Researcher: The target is a bacterial S-adenosylmethionine decarboxylase proenzyme: MKAIGTHLVVDAWESPAELLNDPECIRGALMDAVSVGGATLIDLCVHQFSPHGVTATATLAESHIALHTWPEHGYFAADLFFCGAGNPRKALEFLTQVLQAKQAKITTLTRGFEPMARPEDSSRWRPESQAVPAG

The starting nanobody, numbered sequentially rather than by an antibody scheme, is: EVQLVESGGGLVQAGGSLRLSCAASGRTVSKYDMGWFRQAPGKERTFVARIYKANGFTYYADSVKGRFTISRDNAKNTVYLQMNSLKPEDTAIYYCAAREYVGRTRAKYYWGQGTQVTVSS

Backbone model:
């Protein structure tokens, strides 16, 4: 099985609301996280919601970083997908530090071109499942 | 427009210490992410340290982590770089920088003229 990249999914807690609701801060944090991770920034979109919350997406030569904040909960969710050279864990560590999260949960996902044809134990959406994803 | 003037460079023996200062005028350092960069002869300018305006978070290049400390004094409108345990490879022109964002995807940097640091073995 060949992996095509590293995909980190992140929950971060206890970040100051004023940082999470500041689009300029989020933009700067993402620009620097890309540099720290050794990636190349192609484009960056940052959108502030009313009454609070920021969504940002960074397109990289190496795939992407996406981030959503809930300032009212001191929480942000992010995903970092690097399909080439680079260090997504270093980028993530920088991001949690600059946004001052006191706790984080990191889940690493394997991505690849080959379907799961092997007998592997996995919690997944296989067609035989009747579960419907929450909406 | 912010103007930056570095000082405190000089010649120092390996293992020694030096403190660089960056005096700002025209605008307050508190409005910028402030940083230090360096340029060795024949090389490109490289990042050394940054202090963020939003939260005071400091970040360092791996080559200087644990030896250099960036700080700021808003009352004096000045940023410092304390350099300890200096090595010959730290020899460079050191530049102070102020960074602000323009538009959605770009940052603008304001640079000082630089101060020479030379570390002899």
């Amino acid at each position: 099985m060949k992996a095509i990249g590293t995909h980190l999914v992140v929950d971060a807690w206890e970040s100051p609301a004023e940082l999470l609701n500041d689009p300029e801060c989020i933009r700067g944090a993402l620009m620097d996280a890309v540099s720290v991770g050794g990636a190349t920034l192609i484009d960056l979109c940052v959108h502030q919601f009313s009454p609070h919350g920021v969504t940002a997406t960074a397109t990289l030569a190496e795939s992407h970083i996406a981030l959503h904040t809930w300032p009212e909960h001191g929480y942000f969710a992010a995903d970092l997908f690097f399909c080439g050279a680079g260090n997504p864990r270093k980028a993530l560590e920088f991001l949690t530090q600059v946004l001052q999260a006191k706790q984080a949960k990191i889940t690493t996902l394997t991505r690849g071109f080959e379907p799961m044809a092997r007998p592997e134990d996995s919690s997944r959406w296989r067609p035989e499942s009747q579960a419907v994803p929450a909406g | 427009e912010v103007q930056l003037v570095e000082s405190g460079g000089g010649l120092v023996q390996a293992g020694g210490s030096l403190r660089l200062s960056c005096a700002a005028s025209g605008r307050t350092v508190s409005k910028y992410d402030m940083g230090w960069f360096r340029q060795a002869p024949g090389k490109e300018r490289t990042f050394v340290a940054r202090i963020y305006k939003a939260n005071g978070f400091t970040y360092y290049a791996d080559s200087v982590k644990g030896r250099f400390t960036i700080s700021r004094d808003n009352a004096k409108n000045t940023v410092y770089l304390q350099m300890n345990s200096l090595k010959p490879e730290d020899t460079a022109i050191y530049y102070c920088a102020a960074r602000e964002y323009v538009g959605r995807t770009r940052a603008k940097y304001y640079w000082g003229q630089g101060t020479q640091v030379t570390v002899s073995s």

Modeller: Every structure and binding outcome here is computed, not measured.

Researcher: The first variant combines F57L, Y59H and V102L. In the binder's CDR2, Phe57 rests against target Gln97 and Val98, and Tyr59 against Val36 and Phe94. Val102 in CDR3 has no lasting contact. What is the impact on binding?

Modeller: Predicted binding strength falls sharply, and the binder cannot be placed reliably. Smaller side chains at 57 and 59 may cover that largely hydrophobic patch poorly, though no substitution is isolated. The starting design remains the current lead.

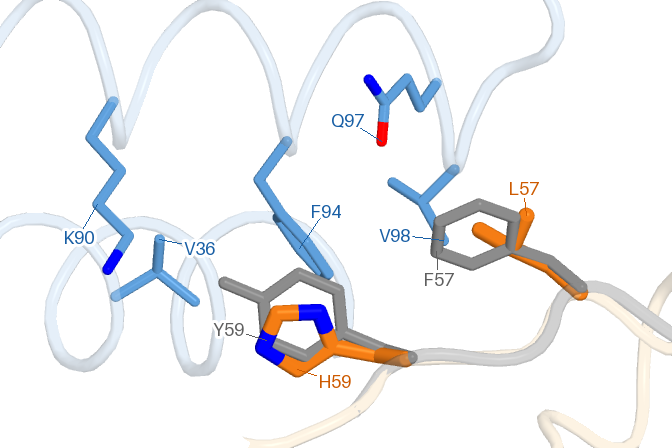
Y59H and F57L overlaid on the earlier pose near Val36, Phe94, Gln97 and Val98, with old side chains gray, new ones orange and target residues blue. The close-ups each come from a single predicted structure, whose polar contacts are dashed; the text counts only contacts that most of the models share.

Researcher: Binder Ala54 touches target Cys25. Is complex formation favoured by A54Y together with Y59T?

Modeller: It is strongly disfavoured in the prediction. Tyr54 keeps Cys25 and adds target Asp22, while Thr59 keeps Phe94 but loses Val36. Lost hydrophobic cover or excess bulk at 54 could be responsible.

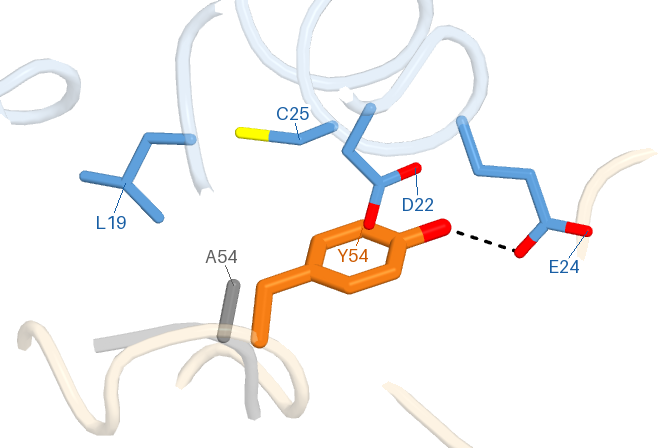
A54Y beside target Leu19, Asp22, Glu24 and Cys25.

Researcher: Arg99 in CDR3 forms a salt bridge with target Asp32. Which way does R99K move binding?

Modeller: Downward, in the model. Lysine keeps the bridge, but the binder's Asp33 now sits near the target's like-charged Asp32, and binder Tyr101 loses target Arg27. Arginine's broad guanidinium group may organise this region better than lysine's single amine.

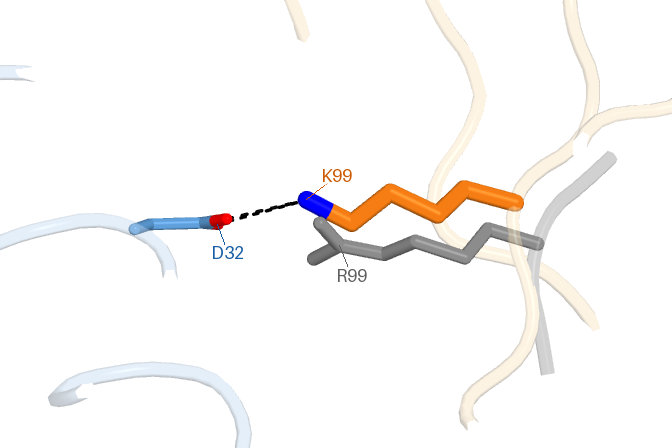
R99K beside target Asp32.

Researcher: Binder Tyr101 lies against target Glu24, Arg27, Gly28 and Met31. Does Y101R give the target a stronger partner?

Modeller: No, a far weaker one is predicted, with no dependable docking. A flat ring probably suits the helix surface over Gly28, whereas arginine is flexible and would bring positive charge near Arg27.

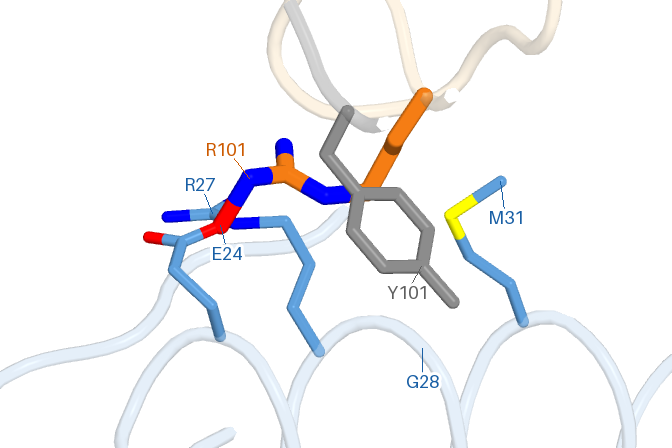
Y101R with target Glu24, Arg27, Gly28 and Met31.

Researcher: Tyr52 in CDR2 hydrogen-bonds to target Asp32 and contacts Phe94 and Val98, while Ala107 in CDR3 grazes Met31. How do Y52R and A107M affect binding strength?

Modeller: Computed strength drops steeply, and the binding mode becomes uncertain. Arginine could pair with Asp32 but would be a poor substitute for a ring against the hydrophobic residues. Met107 may also contribute.

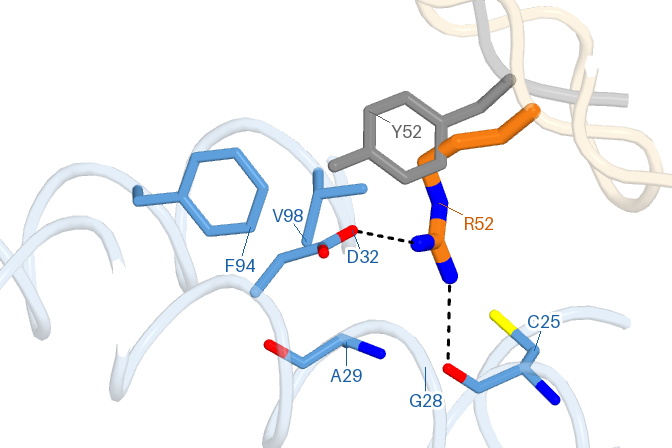
Y52R among target residues including Asp32, Phe94 and Val98.

Researcher: Starting from that same faint contact with Met31, does A107P alone favour the complex?

Modeller: It does in the prediction, and this variant becomes the current lead. Pro107 sits properly against target Met31. Its ring offers more nonpolar surface and may also steady CDR3.

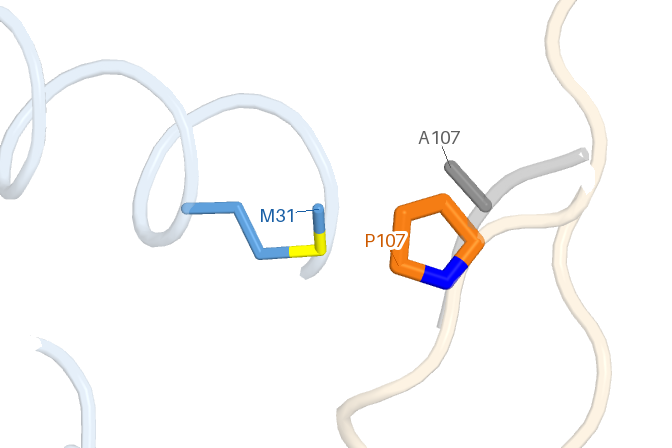
A107P beside target Met31.

Researcher: Binder Val29 in CDR1, and Val102 and Arg106 in CDR3, make no persistent target contact. Where do V29I, V102T and R106P take binding?

Modeller: Upward, by prediction, so all three join the current lead. The new residues also stay off the target, so contacts do not explain the gain. Loop stiffening by proline is possible, but its share is unknown.

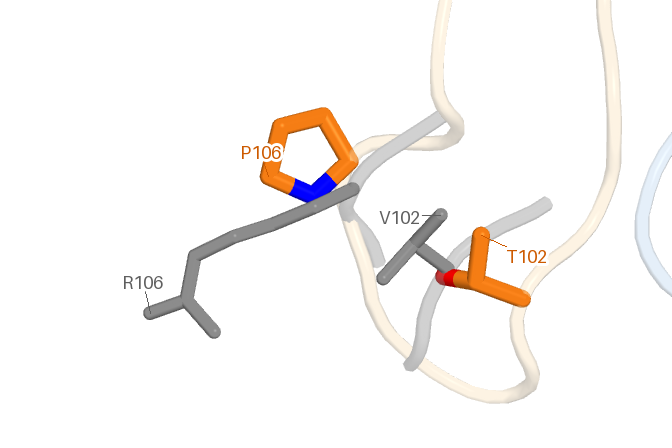
R106P and V102T, with no target residue close enough to draw.

Researcher: Binder Arg99 now touches target Met31 as well as bridging to Asp32. Does R99K make a stronger partner in this background?

Modeller: No, the model gives a much weaker one and no trustworthy arrangement. Both lysine variants suggest that this position needs arginine's shape as well as its charge.

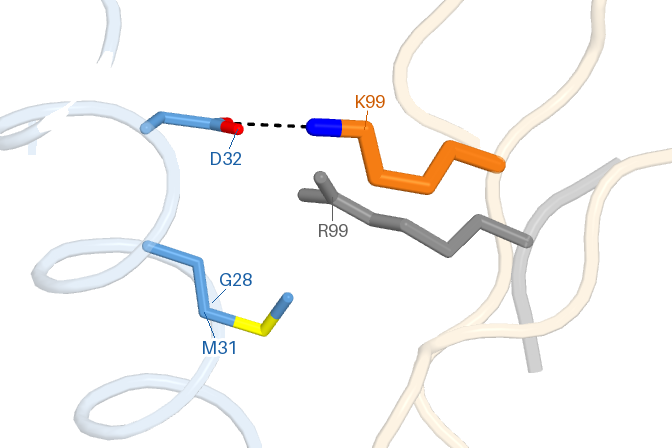
R99K near target Gly28, Met31 and Asp32.

Researcher: In the current lead's CDR3, Thr105 hydrogen-bonds to target Arg27, and Tyr109 has no regular contact. What do T105S and Y109N do to binding?

Modeller: Predicted strength increases, and both are carried forward. Neither Ser105 nor Asn109 holds a contact with the target, so the gain comes despite a lost hydrogen bond, and the contacts leave it unexplained.

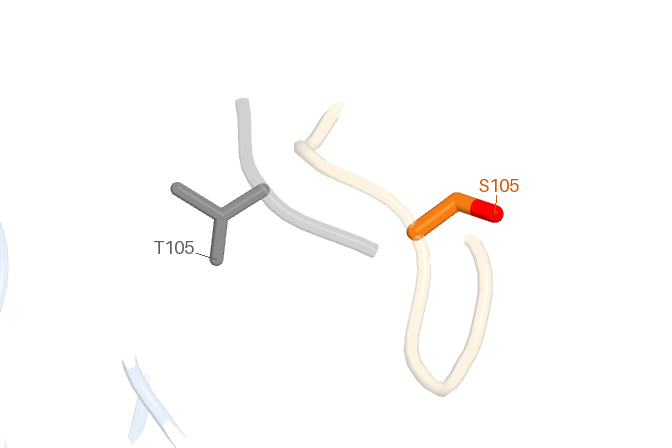
T105S with the old binder overlaid on the new pose, and no target residue near enough to draw.

Researcher: Arg50 in CDR2 forms another salt bridge with target Asp32, and binder Phe57 now covers Phe94, Gln97 and Val98. Is the complex favoured by R50Q with F57R?

Modeller: It is heavily disfavoured in the model, which settles on no clear placement. The pair removes a charge partner for Asp32 and puts a charge against a hydrophobic patch. Either could be costly.

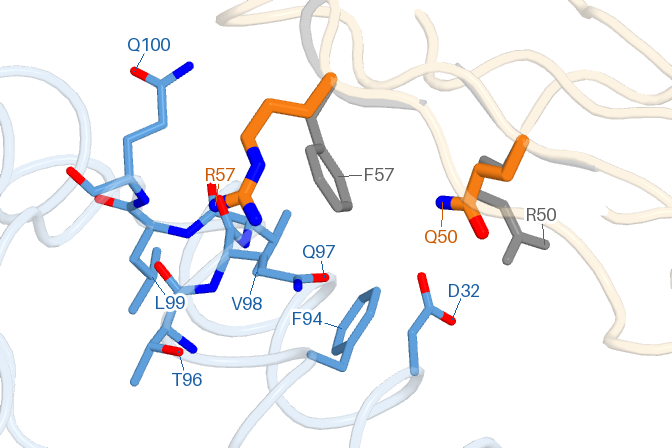
F57R and R50Q overlaid on the earlier pose, near target Asp32, Phe94, Gln97 and Val98.

Researcher: Binder Tyr52 engages target Asp32, Phe94 and Val98, and Tyr101 lies along Glu24, Arg27 and Gly28. In what direction do Y52E and Y101V move binding?

Modeller: Far downward, as computed, with no reliable complex. Glutamate would probably repel Asp32, and valine seems too short to replace the ring at 101, but their effects cannot be separated.

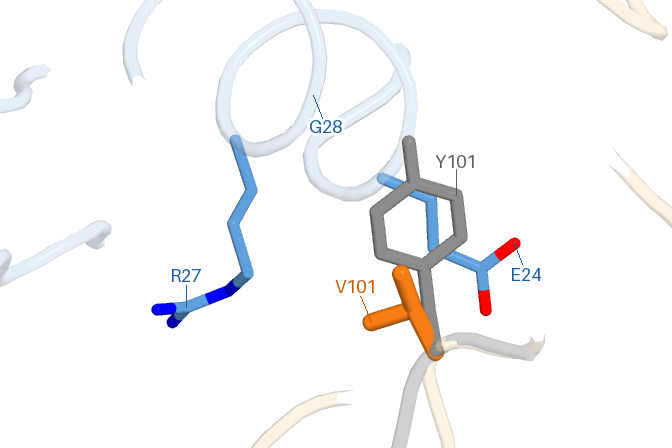
Y101V overlaid on the earlier pose, beside target Glu24, Arg27 and Gly28.

Researcher: The backbone of Gly103 in CDR3 hydrogen-bonds to target Arg27. Does G103L, combined with R50Q at the Asp32 bridge, give a stronger partner?

Modeller: No, a far weaker one is expected. Gln50 makes only a hydrogen bond to Asp32, binder Tyr52 loses its packing against that residue, and Leu103 just brushes Arg27. Both the lost salt bridge and the lost backbone bond may matter.

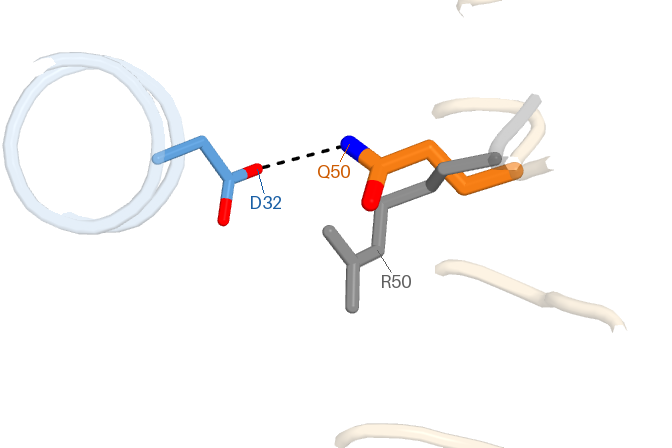
R50Q beside target Asp32.

Researcher: What is the impact of G103H alone, at that backbone link to Arg27?

Modeller: Modelled binding strength decreases. His103 has no sustained target contact. Glycine may allow a backbone shape or close approach that a side chain hinders.

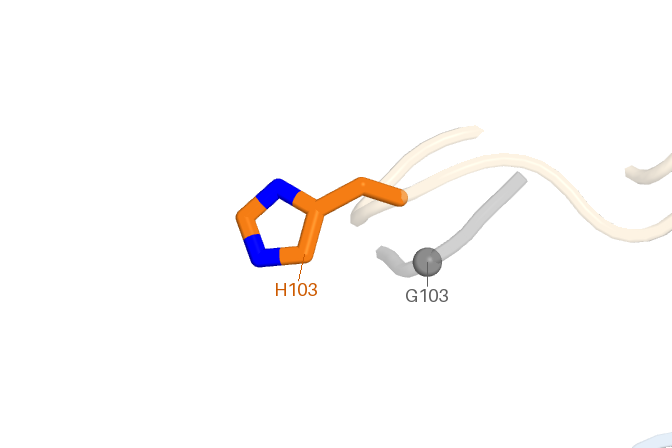
G103H, with no target residue within drawing range.

Researcher: Next to Gly103, binder Arg104 skims target Arg27, while Pro107 now contacts both Arg27 and Met31. Do G103D, R104Y and P107Q favour the complex?

Modeller: They are predicted to disfavour it. Gln107 keeps both contacts, but neither Asp103 nor Tyr104 holds on to the target, despite aspartate's charge complementing Arg27. That fits a need for glycine, although the other substitutions may contribute.

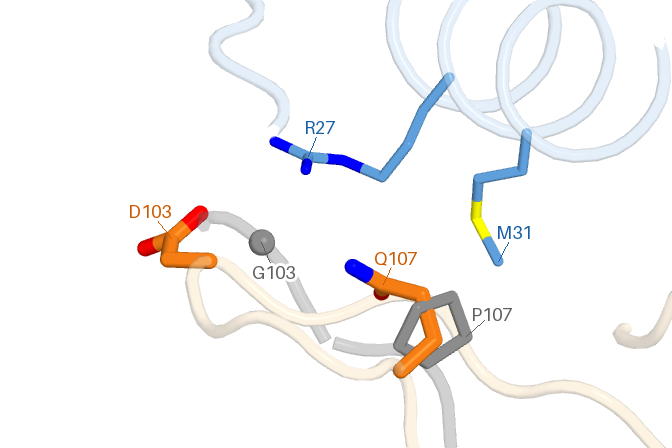
P107Q and G103D with target Arg27 and Met31.

Researcher: Which way does binding go with Y52G, removing the binder side chain that spans target Asp32, Phe94 and Val98?

Modeller: Steeply downward in the prediction, with no convincing placement. This isolates Tyr52, whose value probably lies in pairing a hydroxyl for Asp32 with a ring for the hydrophobic residues.

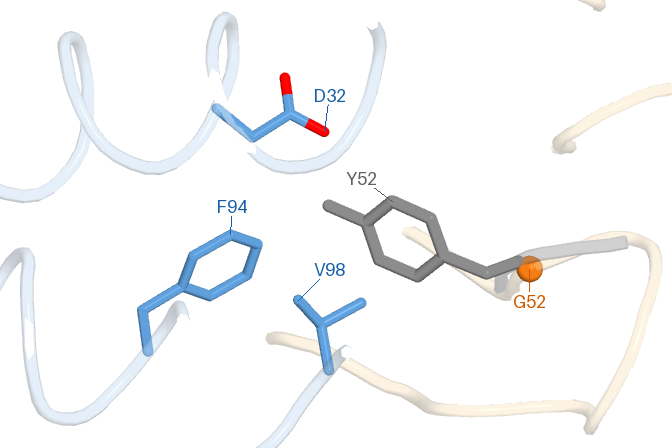
Y52G overlaid on the earlier pose, near target Asp32, Phe94 and Val98.

Researcher: With binder Ala54 on target Cys25, and Tyr101 on Glu24, Arg27 and Gly28, do A54V and Y101F make a stronger partner?

Modeller: No, a weaker one is predicted. Phe101 retains those contacts, but Val54 shifts from Cys25 to target Leu19, which binder Asn55 no longer touches. Crowding at 54 is plausible, though the missing hydroxyl at 101 could also count.

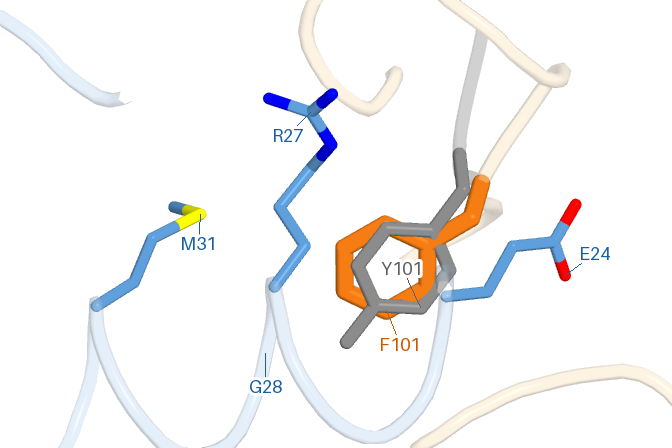
Y101F with target Glu24, Arg27, Gly28 and Met31.

Researcher: Which design is best overall?

Modeller: The current lead, carrying V29I, V102T, T105S, R106P, A107P and Y109N. It is predicted to bind far better than the start, with a confidently modelled interface: EVQLVESGGGLVQAGGSLRLSCAASGRTISKYDMGWFRQAPGKERTFVARIYKANGFTYYADSVKGRFTISRDNAKNTVYLQMNSLKPEDTAIYYCAAREYTGRSPPKNYWGQGTQVTVSS

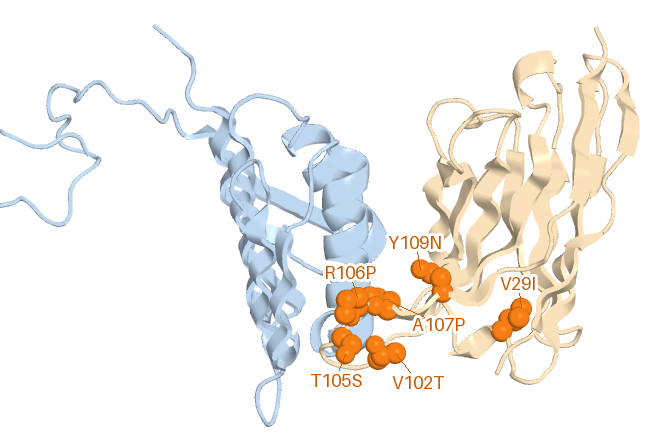
The final complex, with the target pale blue, the binder pale orange and side chains that differ from the start as orange spheres.

Researcher: What does this target want from a binder?

Modeller: The predictions favour surrounding target Asp32 with binder Arg50, Arg99 and Tyr52. They favour aromatic rings at 52, 57 and 59 over the target's Val36, Phe94 and Val98 patch, and another at 101 above Gly28. In CDR3, glycine at 103 bonds to Arg27 and proline at 107 suits Met31, while a small residue at 54 fits against Cys25. Binder Lys53 and Asp62 bridge to target Glu24 and Lys90, and Asn55 bonds to the Val98 backbone, though none of these is varied.

The predictions argue against lysine at 99, charged or small replacements for the rings, and bulk at 54 or 103. The evidence for 50, 54, 57 and 59 comes only from combined substitutions. Predicted gains come from leaving that core intact and changing peripheral residues, mostly in CDR3.